An antibody at this site has to cover a surface crowded with carboxylates, broken up by exposed nonpolar side chains and some basic ones. Burying those charges costs them their water, so the problem is to supply polar partners while still fitting the nonpolar patches. The target is a Bacillales protein with an Activator of Hsp90 ATPase homologue 1/2-like C-terminal domain, and the binder is an antibody Fv. All structures and outcomes here are computed, and none is measured.

Target sequence: MNFDQRSVFIDADLDTVWKALTIDGSFSTWYAPGSEWTIPRLEAGEKAVFTLMPNEHNQLEEGEHVEMIFTIEEVIPNSRFSYSSDMDGLKFVFDLSPEEDGTRVHINMDGFELSLANLKAFAEGRELPNR

Starting design: VH: EVQLVQSGAEVKKPGASVKVSCKASGYTFTDYWMYWVRQAPGQGLEWIGEIGPGDGDTNFNEKFKSRATLTVDTSTSTAYLELSSLRSEDTAVYYCARGRRFAYWGQGTLVTVSS VL: DIQMTQSPSSLSASVGDRVTITCKASQNIFFGVAWFQQKPGKAPKGLIYSSDIRESGVPSRFSGSGSGTDFTLTISSLQPEDFATYYCQQAGVNHYTFGQGTKVEIK

Folding the sequences together gives this model.
Amino acid sequence: MNFDQRSVFIDADLDTVWKALTIDGSFSTWYAPGSEWTIPRLEAGEKAVFTLMPNEHNQLEEGEHVEMIFTIEEVIPNSRFSYSSDMDGLKFVFDLSPEEDGTRVHINMDGFELSLANLKAFAEGRELPNR
Amino acid sequence: EVQLVQSGAEVKKPGASVKVSCKASGYTFTDYWMYWVRQAPGQGLEWIGEIGPGDGDTNFNEKFKSRATLTVDTSTSTAYLELSSLRSEDTAVYYCARGRRFAYWGQGTLVTVSS
Amino acid sequence: DIQMTQSPSSLSASVGDRVTITCKASQNIFFGVAWFQQKPGKAPKGLIYSSDIRESGVPSRFSGSGSGTDFTLTISSLQPEDFATYYCQQAGVNHYTFGQGTKVEIK
Repeated sequence: MNFDQRSVFIDADLDTVWKALTIDGSFSTWYAPGSEWTIPRLEAGEKAVFTLMPNEHNQLEEGEHVEMIFTIEEVIPNSRFSYSSDMDGLKFVFDLSPEEDGTRVHINMDGFELSLANLKAFAEGRELPNR
Repeated sequence: EVQLVQSGAEVKKPGASVKVSCKASGYTFTDYWMYWVRQAPGQGLEWIGEIGPGDGDTNFNEKFKSRATLTVDTSTSTAYLELSSLRSEDTAVYYCARGRRFAYWGQGTLVTVSS
Repeated sequence: DIQMTQSPSSLSASVGDRVTITCKASQNIFFGVAWFQQKPGKAPKGLIYSSDIRESGVPSRFSGSGSGTDFTLTISSLQPEDFATYYCQQAGVNHYTFGQGTKVEIK
């Protein structure tokens, strides 16, 4: 068993997984396909915007969208990417650790199993399991 | 220590099938994809396909898709390549490799296809 | 599929020479390329991944560079044990492609 609710093992090196997490457009691709992250600068203190579009996992209707504004907290290359919601201060933390020639990714909360499976597939160069 | 130990050399006639094994040790078998690559005498490396031992999912070089079968036996930590309808141009050393980085390779299995 | 074309296909060099091998992709490469060394009768050995990161235990005389479609492996001062065939490799979605190889021979 190489999954739990908050972590996934990825058969890819730290650099590859870091790029999948942090390169503009890559995050948008796997995190919630059909919705978009906008991250003009990947630096602590900068803003990131997530534009949530209607999908099968939410109750948004056609023509609706929700913009969520986040502040980037930590950018520690190949180790940690974190950000917090400007609305309520909830902090999201992705941690990377090496395991042989692969990478374990951990997030600090439940509810990301589908997104973590997508991250695994994306970083391994495979089709996403969850759209 | 990660090790990939492959089955011994095979001699086959055209039209036959061959099944090459790759026994893995020293790591969690289901954590890494297994890759198959061949090399004809005097030629370069050619990717055949890959298998995810955790879910059994496979992908193939289109050239081999109709003739190649990849399987795993997780109870013995062994991966298998079966290639059918063999031709003389299938004469090659067949390698297994572990992980997307191809960091670990088996010793190779020579398959000779001749009349 | 992405095609990988190496140049030159072979070269002759002396111990101490600087050797440069290039690899050109038919399309942009998102995750970069890997480089492998192979000696006769042996399985390939990884040298470089993600275009410029050396594998553990690989001597510092080996370096990789490049982005997009153009990638380079450099051996800054060729040693007797470096006479081998070198391959570049890329990973696409559900697909892997090797270059045709570059044989480095003793002059």

Numbering is sequential along each chain. Binder residues are marked HC (heavy chain) or LC (light chain), and unmarked residues are the target's. In the starting design, CDR-H1 and CDR-H3 face F9, D11, E100 and D101, HC Y35 and HC E50 hold R126, and the light chain lies along D13, D15, T16 and I23.

The interaction made by the LC F31T+G92F+Y96R mutant is predicted to lose much strength against the starting design. LC F31, in CDR-L1, originally rests on T16, while LC G92 and LC Y96, in CDR-L3, only graze the stretch from E124 to R126. The mutant cannot be placed reliably, so its contacts are unknown. Removing a ring at one position and adding bulk or charge at the others could each contribute.

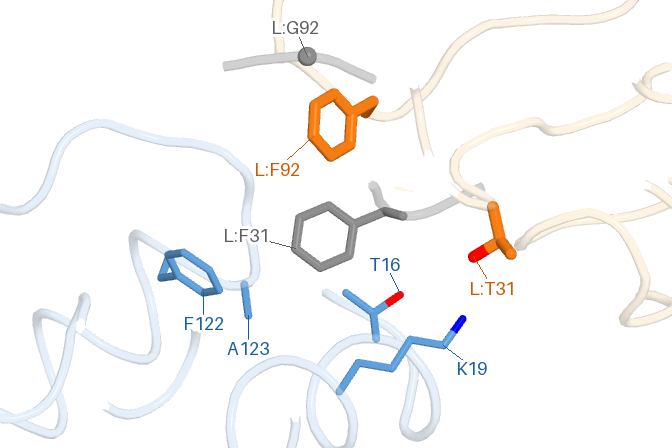
LC F31T+G92F is laid onto the earlier pose near target T16, K19, F122 and A123, with old side chains gray, new ones orange and target residues blue. Only one of the repeated predictions is pictured each time, with dashes for its possible hydrogen bonds; the discussion ignores those that don't recur across predictions.

The predicted effect of HC Y32S+W33Y on binding is strongly detrimental. In CDR-H1, HC Y32 lies against F9, D11 and D101 and hydrogen-bonds to E100 and the E99 backbone. HC W33 contacts R126 and bonds to D11 through its own backbone. Both side chains shrink, which may remove too much contact surface at once, and no dependable pose results.

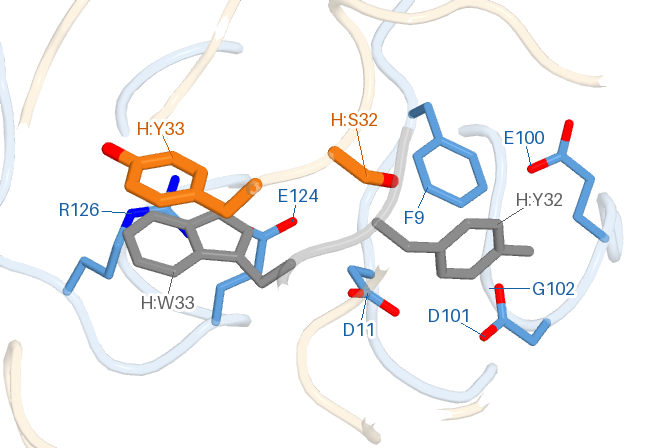
HC Y32S+W33Y is shown with target F9, D11, E100, D101 and R126.

HC Y104F+LC S50G is expected to be a worse binder. HC Y104, in CDR-H3, lies at the edge of D101, and LC S50, in CDR-L2, sits against D15. Each substitution removes a hydroxyl beside a carboxylate, a plausible cost, although the mutant's binding geometry is uncertain.

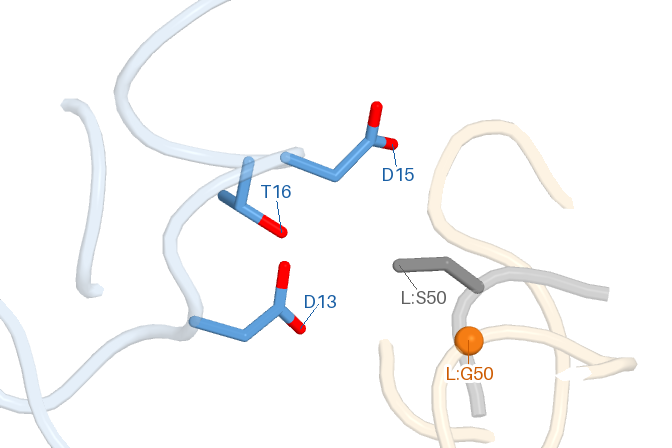
LC S50G is shown with target D13, D15 and T16.

The HC G99N+R100Y mutant makes a far weaker predicted interaction than the running best, still the starting design. HC G99 skims D11 and D101, while HC R100 touches D11 and E124 and bonds to D11 through its backbone. The mutant has no reliable placement. Losing a positive charge among acids may be responsible, as may restricting CDR-H3 by replacing its glycine.

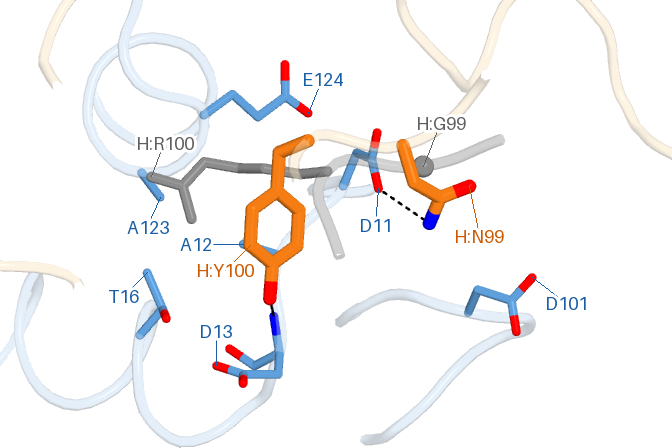
HC G99N+R100Y is shown with target D11, D101 and E124.

The computed effect of HC D31L+Y32F is favorable. HC D31 touches F9 but puts a negative charge near E99. Leucine removes that charge and contacts N2, F9 and E100. HC F32 gives up the tyrosine's hydrogen bonds yet stays against F9, D11 and D101 and also meets E100. HC T28 gains a hydrogen bond to E100, while the bridge from HC R98 to E100 and the backbone bond from HC W33 to D11 are lost. Less repulsion and a better nonpolar match probably outweigh these losses. The pair becomes the running best.

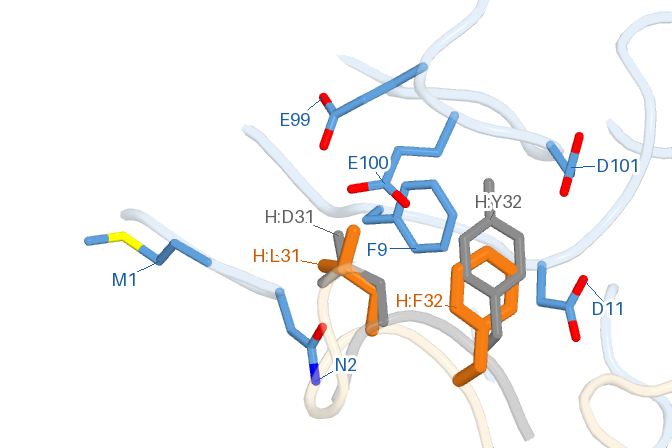
HC D31L+Y32F is shown with target N2, F9, D11, E99 and E100.

HC L31H+R100S+LC F30I is predicted to be a much worse binder, with an unresolved pose. It puts a polar ring in place of the leucine on F9 and removes the arginine that now bonds to the E124 backbone. It also replaces LC F30, which in the running best rests on F122. Any of these losses could matter.

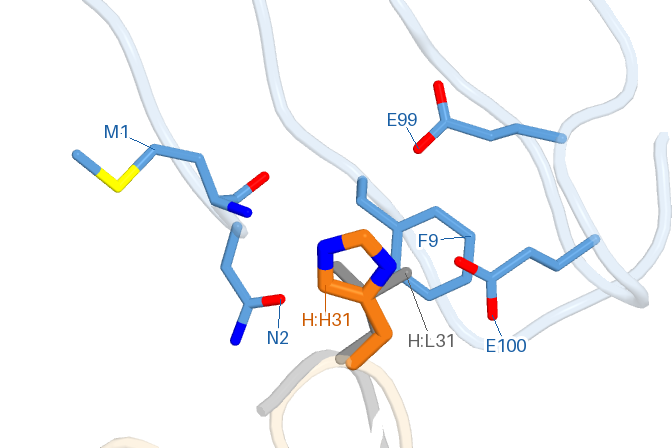
HC L31H is shown with target N2, F9, E99 and E100.

The modelled interaction of LC F30N+Y49N+Y96H roughly keeps the strength of the running best. LC F30 leaves F122, framework residue LC Y49 leaves D13, and LC Y96 gives up its slight contact with E124 and R126. None of the replacements touches the target consistently. HC Y35 and HC E50 also release R126, and HC R100 loses its bond to E124. The contacts do not explain why so much loss is tolerated, and the mutant is not carried forward.

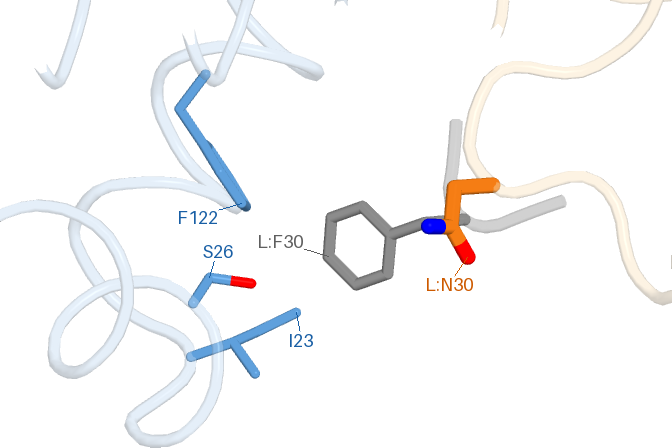
LC F30N is shown with target I23, S26 and F122.

HC Y27D+R98N has a strongly detrimental effect on predicted binding. HC Y27, in CDR-H1, only brushes E100, but HC R98 forms a salt bridge with D101. The mutant adds an acid and removes a base beside this acidic loop. That is a likely source of repulsion, though no trustworthy pose is available to confirm it.

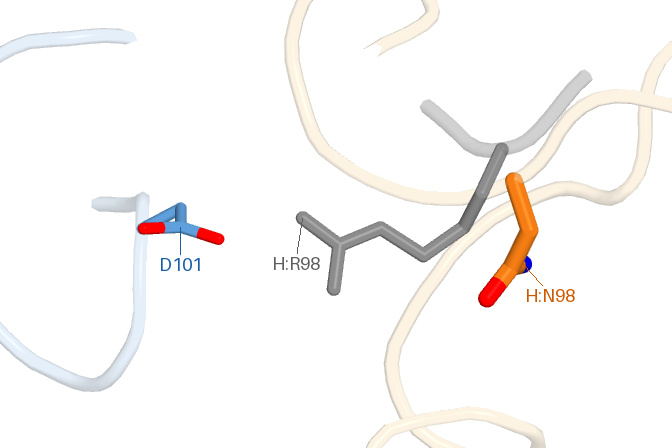
HC R98N is laid onto the earlier pose beside target D101.

HC E50Y+LC Y96L is computed to be a far worse binder and finds no well-defined position on the target. Tyrosine cannot reproduce the salt bridge from HC E50, in CDR-H2, to R126, and leucine replaces a ring that grazes E124 and R126. Because an earlier mutant loses that bridge at little cost, crowding or altered packing between the chains may also be involved.

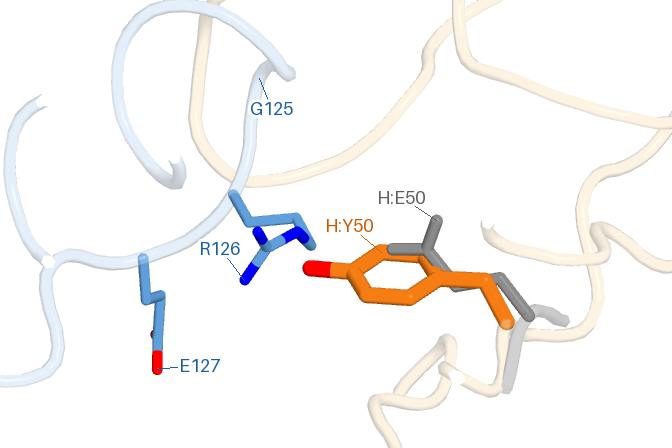
HC E50Y is shown with target G125, R126 and E127.

The interaction made by LC F30I+Y96R gains predicted strength over the running best. Where LC Y96 makes only marginal contact, arginine hydrogen-bonds to the backbone of E124 and G125, despite the like charge of R126 nearby. LC I30 leaves F122 and lightly touches K19, I23 and S26. LC F31 gains contact with K19 and A20, and HC R100 reaches A12 but loses its bond to E124. The arginine's new bonds and the wider reach of LC F31 plausibly explain the gain. Both substitutions are carried forward, although each appears earlier in a poorer combination.

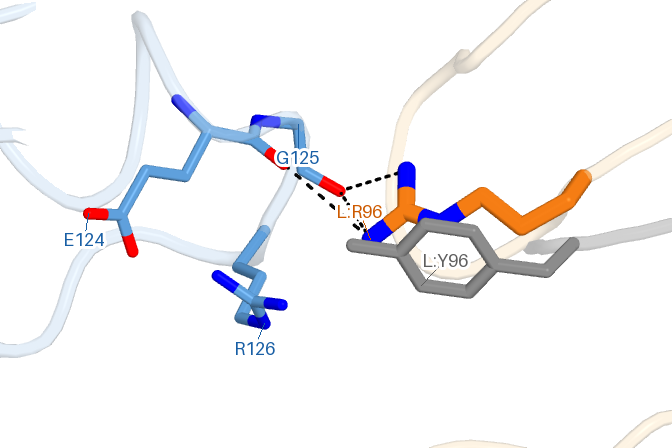
LC Y96R is shown with target E124, G125 and R126.

The expected effect of HC F32I+LC F31Y+S50A is strongly detrimental, and the complex cannot be modelled with confidence. HC F32 spans F9, D11, E100 and D101, and LC F31 now nestles among T16, K19, A20, F122 and A123. LC S50 hydrogen-bonds to D13 and T16, which alanine's side chain cannot do. A hydroxyl added to the enclosed LC F31 ring may also fit poorly.

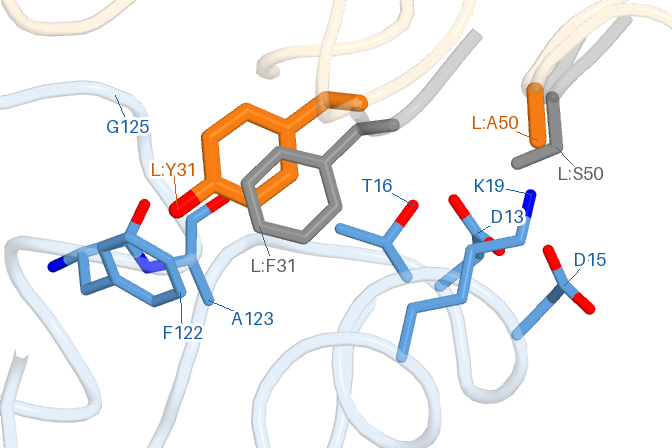
LC F31Y+S50A is laid onto the earlier pose near target D13, D15, T16, K19, F122 and A123.

HC E50R+LC N94I is predicted to be a much worse binder. It reverses the charge of the partner of R126 and replaces LC N94, a CDR-L3 residue that hydrogen-bonds to G125 and E127. No convincing pose emerges, but an arginine at HC 50 would probably repel both R126 and LC R96.

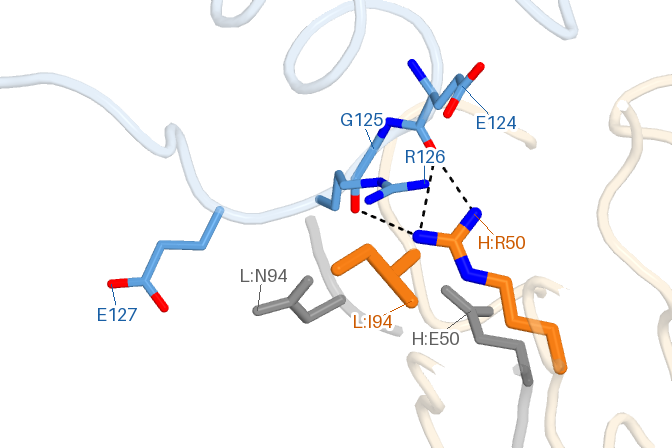
HC E50R+LC N94I is shown with target E124, G125, R126 and E127.

The HC Y27F+F32L+LC F31W mutant loses a great deal of computed strength against the running best. It removes a hydroxyl near E100, swaps the ring over F9 and D11 for a branched chain, and enlarges the ring between T16 and F122. Tryptophan may be too large for that space, but the pose is indeterminate and the three effects cannot be separated.

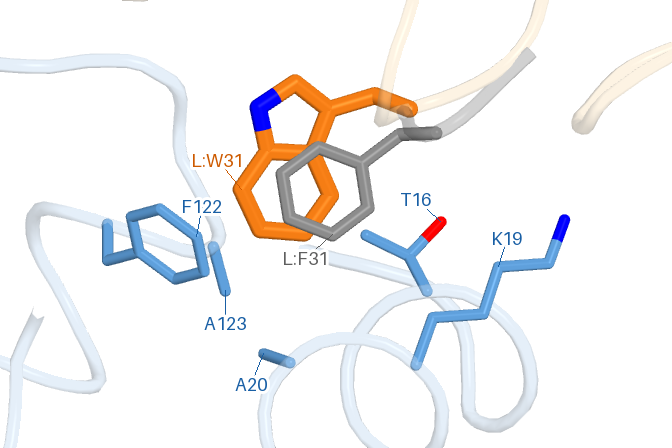
LC F31W is laid onto the earlier pose among target T16, K19, A20, F122 and A123.

The effect of HC G54E+D57E+LC H95P on predicted binding is favorable. HC G54, in CDR-H2, has no lasting contact, whereas glutamate reaches N2 and hydrogen-bonds to it. The HC T30 backbone also bonds to N2, and LC R96 settles against G125, while HC R100 leaves A12 and CDR-L3 loosens its hold on E127. HC 57 and LC 95 make no consistent contact before or after, so any contribution from them is presumably indirect. The contacts to N2 are the most evident explanation, and all three substitutions enter the running best.

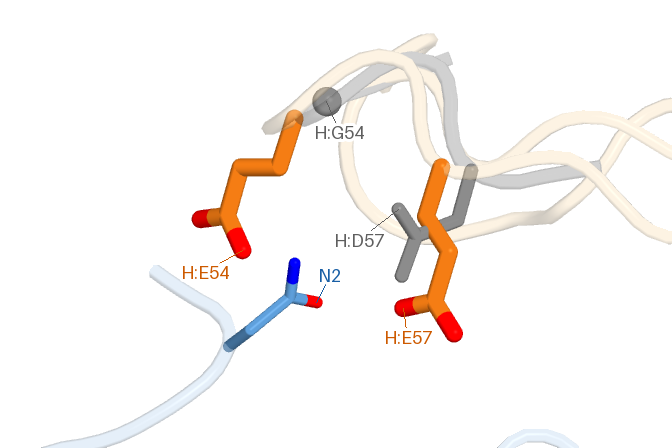
HC G54E+D57E is shown with target N2.

HC F32A+LC N94L is expected to be a better binder and is retained. HC A32 keeps only a faint contact with D11 in place of the ring's broad coverage. LC L94 loses the backbone hydrogen bond to G125 and just skirts G125 and R126. The gains lie elsewhere: HC Y104 closes on D101, HC R100 regains A12, and LC S50 bonds to D15 instead of D13 and T16. HC L31 loses contact with N2. The local contacts do not account for the improvement, though the smaller alanine may let the interface resettle.

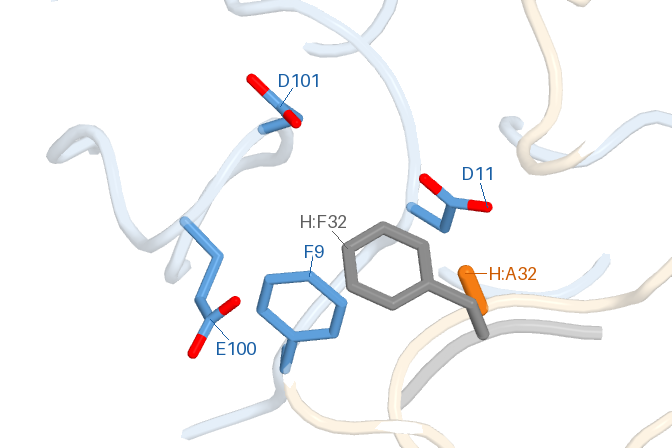
HC F32A is shown with target F9, D11, E100 and D101.

The best design overall carries HC D31L+Y32A+G54E+D57E and LC F30I+N94L+H95P+Y96R. Its interface is modelled with confidence, and it is predicted to bind far better than the starting design.

Final design: VH: EVQLVQSGAEVKKPGASVKVSCKASGYTFTLAWMYWVRQAPGQGLEWIGEIGPEDGETNFNEKFKSRATLTVDTSTSTAYLELSSLRSEDTAVYYCARGRRFAYWGQGTLVTVSS VL: DIQMTQSPSSLSASVGDRVTITCKASQNIIFGVAWFQQKPGKAPKGLIYSSDIRESGVPSRFSGSGSGTDFTLTISSLQPEDFATYYCQQAGVLPRTFGQGTKVEIK

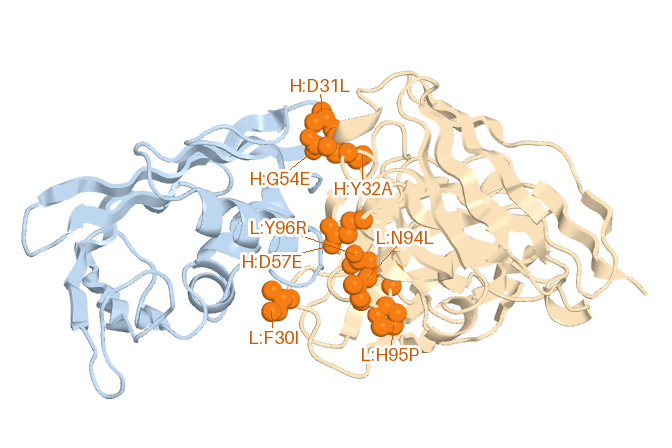
The final complex shows the target in pale blue and the binder in pale orange, with side chains that differ from the start as orange spheres.

Because every mutant combines substitutions, preferences at single positions remain inferences. The predictions favor meeting this target's acids with bases and hydroxyls: HC R98 and HC Y104 at D101, HC R100 between D11 and E124, HC T28 at E100 and LC S50 at D15. They favor leucine at HC 31 against F9, and phenylalanine at LC 31 among T16, K19, A20 and F122. They also favor arginine at LC 96 for the backbone of E124 and G125, and glutamate at HC 54 for N2. R126 is held by HC W33, HC Y35 and HC E50. A ring is not required at HC 32 or LC 30, nor an asparagine at LC 94.

The predictions disfavor combinations that put acids near E99 to D101, remove HC R98 or HC R100, or strip the hydroxyl from LC S50. The same holds for those that place tyrosine or arginine at HC 50, or exchange LC F31 for a smaller, larger or more polar side chain.